# Side-chain swaps in a nanobody against RraB

The target is the ribonuclease E inhibitor RraB from an unclassified Nocardioides, possibly a single domain of it.

Target sequence: MPIERPRPPQRPFDTGHAGDDEQLTQMSEQRHLVTPRRWTHFLFFPDEAVAHAVGAERGVEWQIDVLATPDSSGWTLQLTRDAVQVSALAVKQARADFTVLAQSRGGEYDGWRAWL

Starting nanobody, numbered sequentially along the chain: QVQLVESGGGLVQAGGSLRLSCTASGRTSGIQVMAWFRQAPGKERDRVSAILLRTGVTWYHDSVKGRFTISRDNAKNTVYLQMNSLKPEDTAVYYCAARVRTNGSAPDFEIYWGQGTQVTVSS

Modelled complex:
């Protein structure tokens, strides 16, 4: 059998966040970046009332869900939009914006997922 | 995996004070939240206080606001619960918990618990 040379690694995305780059790479390999997706962002707050207040402020533009974490450590605000073209630029912008939003209200941005 | 070791529990008279400590070891870089829970006999475990390790933002249950203070020493991977003006109703086993991120981009977390430390407040 001929010895195949290793393929060069795929060029990574470079959003400035390694976890986002990894998720984007996986989506690209599955061809999920070429079709619209349901895009959900997750913001963690230790205080339930704050999670609801932030959600209400964004409720015109986003689908809002507020859920207790399964471990009872706090509350997750989910912000969802359908039919989004997820791109490295969009992910970078969203992380910056939601990090500021969450931290300014005493929480943290926990990241995102995308699916059909 | 993260290991949590509590200390500082004991017997104290009503109106007194105790300071609990919880030291984390193992893969501590992923810890987002450290929290204190308590469980009295015959009751469910309740969250008493929490602190976000990155920012220092704190949370307190209404029953302990003004009496308990959570703080952190990130260099020692340790959080503290200063408990003042203790009441017999504060009697419980106190547990340290850590919410640990397992994915850098998505909300995948694990929870780790200490073994607990007994706090008994006598009247």

All structures and binding outcomes here are computed, and none is measured.

1. For this binder, S105E is predicted to hinder binding severely. In the starting design, the first baseline, S105 of CDR3 rests on target G19 and hydrogen-bonds to D20, Q23 and the backbone of W112. The glutamate design has no reliable pose, perhaps because it brings a longer, negative side chain close to D20.

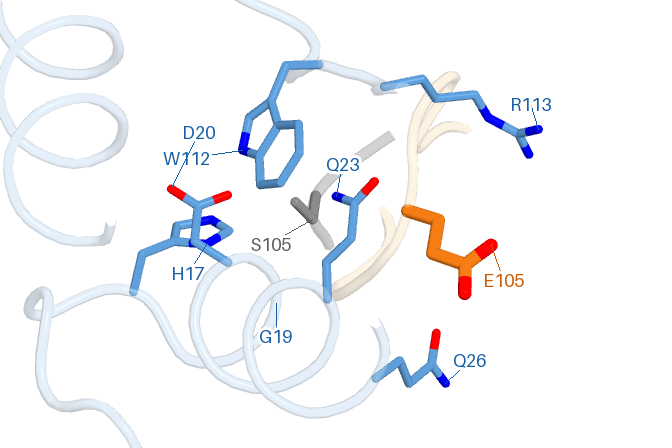
S105E beside target H17, G19, D20, Q23, Q26, W112 and R113, with the old side chain gray, the new one orange and target residues blue. Here and below, any dashes link polar atoms that lie close in one sampled model; a bond that most other predictions lack is treated as absent in the text.

2. With R101H in CDR3, the modelled binder holds the target less well. Histidine keeps arginine's packing and backbone hydrogen bond at target D110 but, being mostly uncharged, forms no salt bridge. That loss is a likely cause, although contacts also shift at binder Q32, G104 and S105.

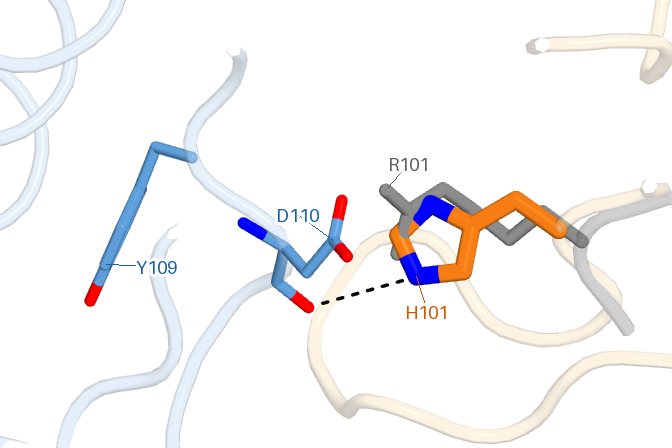
R101H with target Y109 and D110.

3. Relative to the baseline, Q32N makes the predicted interaction much weaker. Q32 of CDR1 lies against target F44 and hydrogen-bonds to E108 and D110. Asparagine, one methylene shorter, retains only the bond to E108. Reduced reach accounts for the missing contacts, but may not account for so large a penalty.

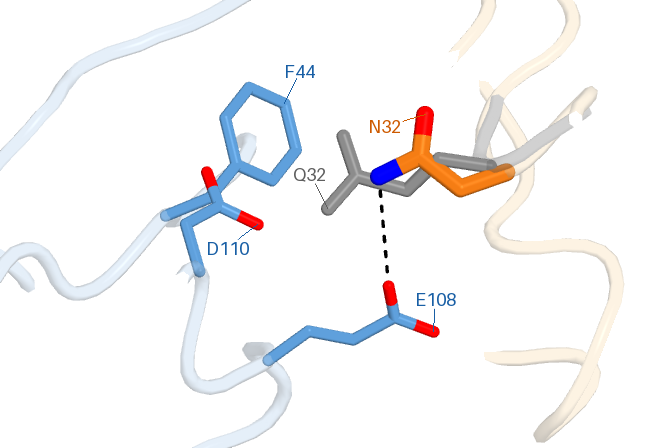
Q32N with target F44, E108 and D110.

4. Versus the baseline, P107I is expected to bind far worse. The proline ring in CDR3 sits against target F42 and R113, and the isoleucine design cannot be placed with confidence. Both residues are nonpolar, so proline's compact shape or its restraint of the backbone is probably what matters.

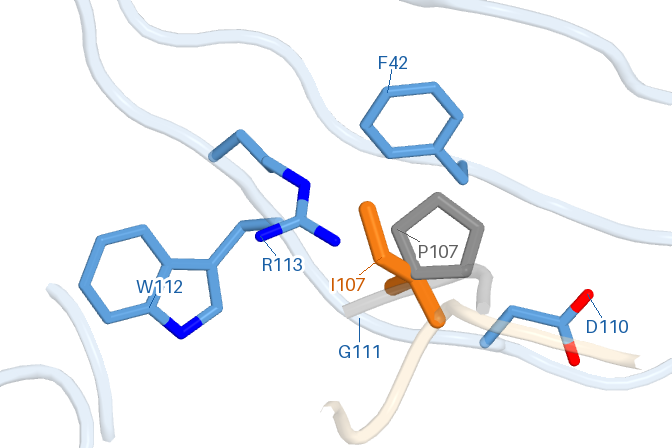
P107I with target F42, D110, G111, W112 and R113.

5. L52V sharply hinders binding in the model. L52 of CDR2 covers target P46, G107 and E108, whereas valine yields no dependable complex. Shorter and branched closer to the backbone, it presumably cannot fill the same space.

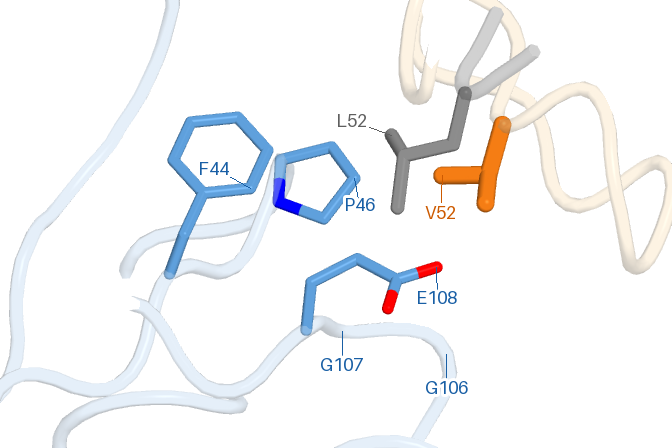
L52V with target F44, P46, G106, G107 and E108.

6. With R99L in place, the binder is predicted to bind much worse. R99 of CDR3 leans on target F44 and S73, hydrogen-bonds to S73 and forms salt bridges with D71 and D110. The leucine design has no trustworthy pose, suggesting that nonpolar bulk cannot replace a positive charge among these acids.

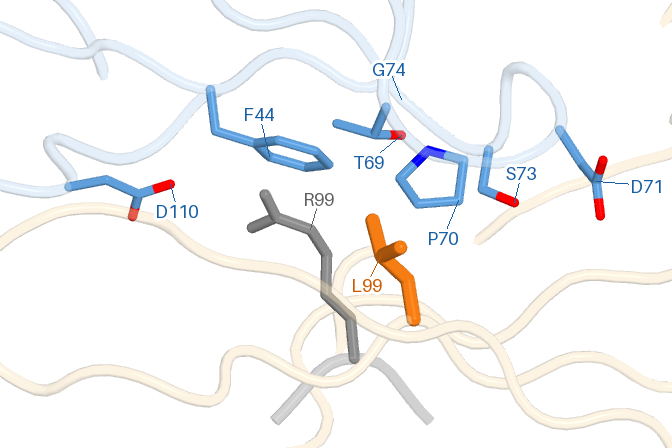
R99L with target F44, T69, P70, D71, S73, G74 and D110.

7. D108M makes the computed interaction far weaker than the baseline's. D108 of CDR3 pairs with target R113, and with methionine the binding arrangement becomes uncertain. A neutral side chain would leave that arginine without its salt-bridge partner. The swap is discarded like those before it.

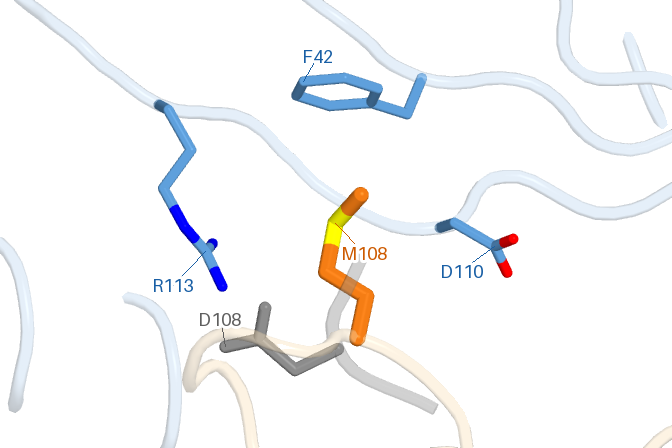
D108M with target F42, D110 and R113.

8. Versus the baseline, R54K is predicted to bind better. R54 of CDR2 forms a salt bridge with target E108, while lysine only grazes E108 and Q103. The contacts do not explain the gain, but this particular bridge is evidently dispensable. The design becomes the baseline.

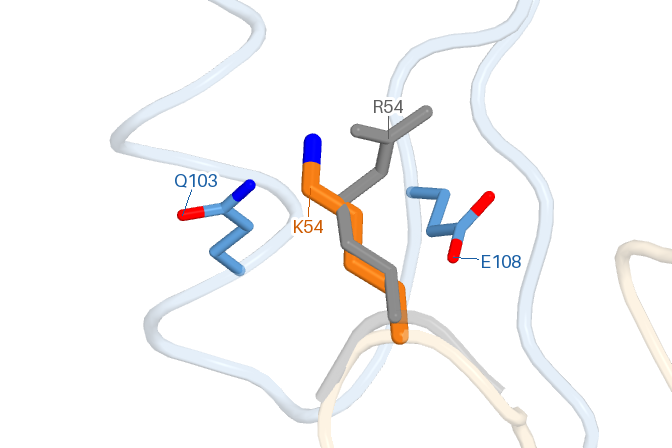
R54K with target Q103 and E108.

9. For this binder, G104P helps predicted binding. G104 of CDR3 makes a backbone hydrogen bond to target H17; proline gives it up and merely brushes H17, G19 and R95. The benefit may come from stiffening the loop next to binder S105. The baseline now carries R54K+G104P.

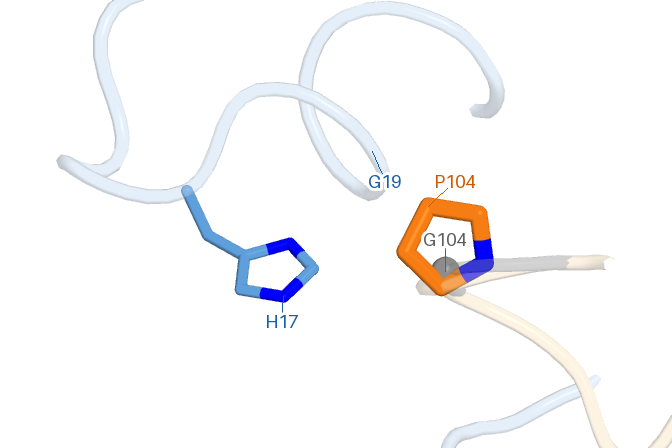
G104P with target H17 and G19.

10. With R101K, the modelled binder holds the target far less well. In this baseline, R101 bridges to both target E108 and D110 and packs against D110. Lysine keeps the D110 bridge and bonds to its backbone, but loses the packing and E108, while binder Q32 leaves target F44. As histidine also falls short, the site seems to need arginine's broad, charged guanidinium group.

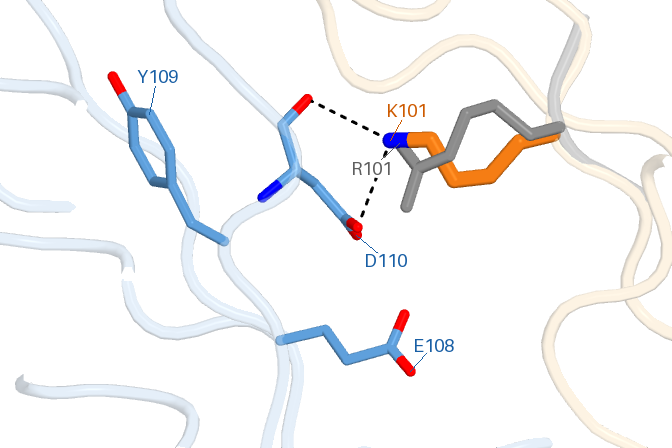
R101K with target E108, Y109 and D110.

11. Relative to the baseline, K54Y makes the predicted interaction weaker. Lysine has only glancing contact with target Q103, and tyrosine does little more, skimming Q103 and E108. The ring gains no real packing, and the contacts leave the decline unexplained. K54 stays.

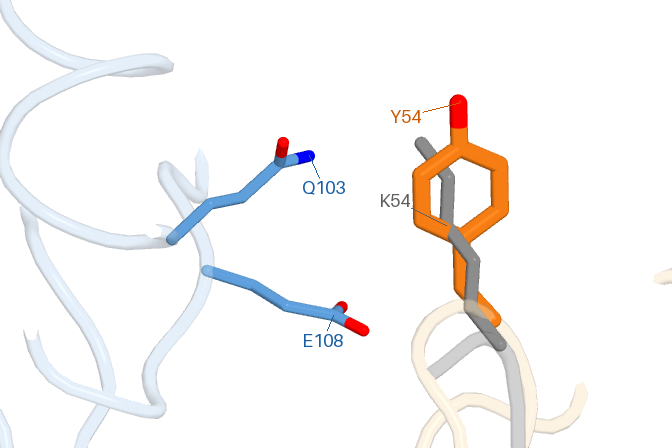
K54Y with target Q103 and E108.

12. Versus the baseline, I111Y is expected to bind better. I111 of CDR3 touches target D71, and tyrosine extends the contact to P70, plausibly because aromatic rings pack well against proline. Binder W113, in the framework, also settles on target D71. Binder R99 gives up target D71 and S73 and packs against T69. The baseline becomes R54K+G104P+I111Y.

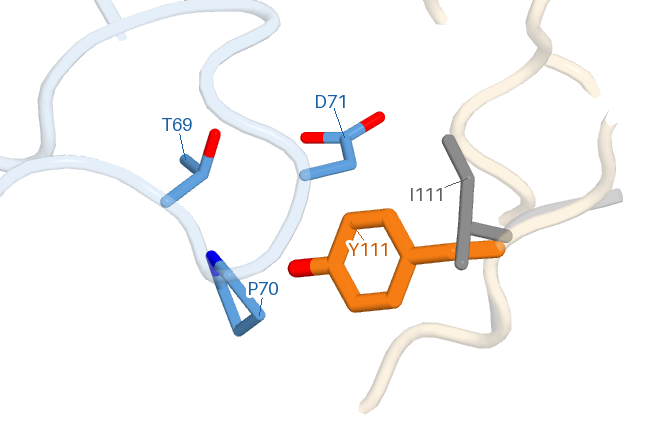
I111Y with target T69, P70 and D71.

13. S105N hinders binding in the model. Asparagine stays on target G19, engages E22 and bonds to Q23 through its own backbone, but serine's links to D20 and W112 disappear. Neighbouring CDR3 contacts also rearrange. Together with the glutamate result, this suggests a site sized for a small hydroxyl side chain.

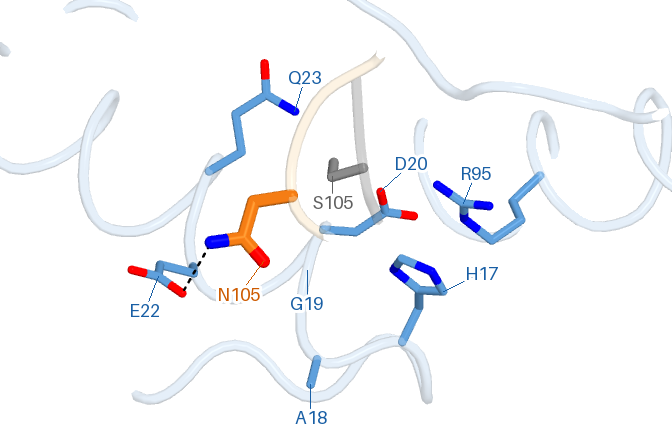
S105N with target H17, A18, G19, D20, E22, Q23 and R95.

14. With A106T in CDR3, predicted binding is about the same. Alanine rests on target R113, whereas threonine only skirts Q23, D110, W112 and R113. Binder P107 picks up packing on R113, which may compensate. Binder R101 trades its bridge to target E108 for a bond to the D110 backbone, so that bridge alone is unlikely to explain the preference for arginine. A106 stays.

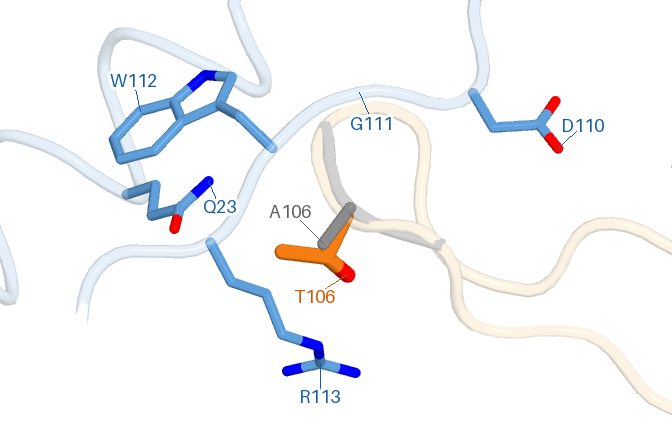
A106T with target Q23, D110, G111, W112 and R113.

15. V57I makes the computed interaction neither clearly stronger nor weaker. Both side chains at this CDR2 position lie on target G106, so the extra carbon finds no new partner. Binder S105 gains packing against target D20 without evident benefit, and V57 is retained.

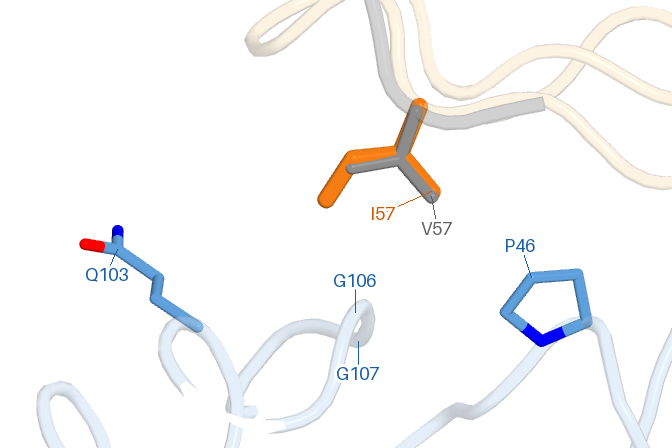
V57I with target P46, Q103, G106 and G107.

16. Versus the baseline, T55Y is predicted to bind about equally well. T55 of CDR2 scarcely reaches target Q103, while tyrosine packs against it. Covering a flexible polar side chain at the edge of the interface apparently earns little, and the swap is not kept.

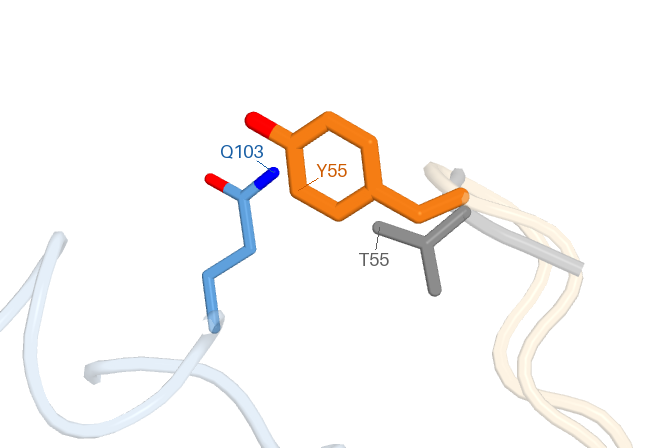
T55Y with target Q103.

17. For this binder, R99I greatly hinders predicted binding. R99 now packs against target F44 and T69 and bridges to D110. Isoleucine touches F44 and S73 but cannot pair with the acid. The leucine result agrees, and since the D71 bridge has already gone in an improved design, D110 appears to be the important partner.

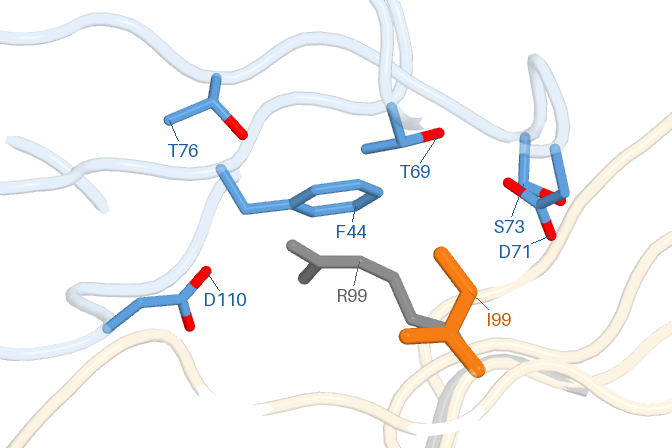
R99I with target F44, T69, D71, S73, T76 and D110.

18. With Q32S in place, the binder is expected to bind much as before. Serine abandons glutamine's packing on target F44 and E108 and its hydrogen bond to D110, keeping only a faint touch on E108. Binder R101 gains packing on target D110, and R99 leaves T69. Glutamine's contacts thus look dispensable here, and short reach alone cannot explain the asparagine penalty on the earlier baseline. Q32 stays.

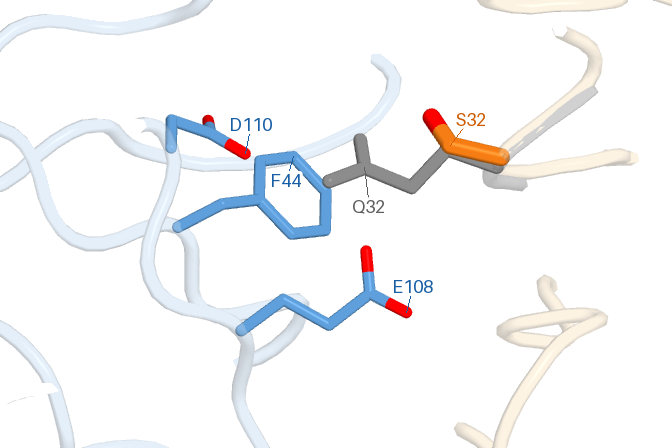
Q32S with target F44, E108 and D110.

The best design carries R54K+G104P+I111Y. It has a confidently modelled interface and is predicted to bind far better than the starting nanobody.

Final sequence: QVQLVESGGGLVQAGGSLRLSCTASGRTSGIQVMAWFRQAPGKERDRVSAILLKTGVTWYHDSVKGRFTISRDNAKNTVYLQMNSLKPEDTAVYYCAARVRTNPSAPDFEYYWGQGTQVTVSS

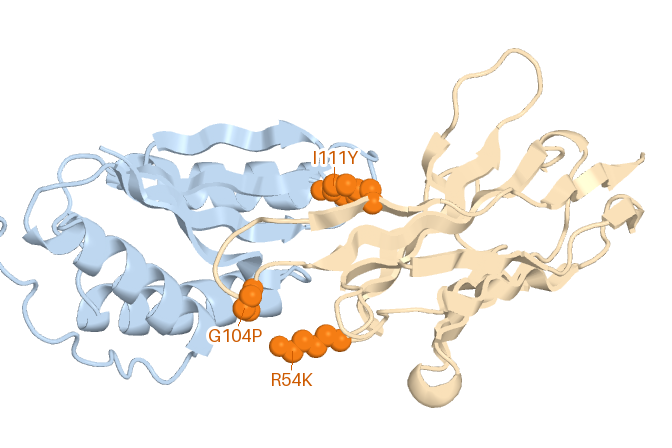
The whole final complex, with the target pale blue, the binder pale orange and the side chains that differ from the start as orange spheres.

For this target, the predictions favor a CDR3 that complements the charges on the strand running from E108 to R113. That means arginines at binder positions 99 and 101, facing target D110 and, for R101, E108, with aspartate at 108 opposite target R113. They also favor close shape matching: serine at binder 105 against target G19, D20, Q23 and W112, proline at 107 against F42, and leucine at 52 over F44, P46, G107 and E108. Binder V33, F37, R47, W59 and F109 contribute further contacts but remain untested.

Around this core, the predictions favor tyrosine at binder 111 against target P70 and D71, proline at 104, and lysine over arginine or tyrosine at 54. T55Y, V57I, A106T and Q32S are tolerated without gain, though Q32N is poorly tolerated on the starting design. The changes to avoid are nonpolar replacements at binder 99 or 108, lysine or histidine at 101, larger side chains at 105, isoleucine at 107 and the shorter valine at 52.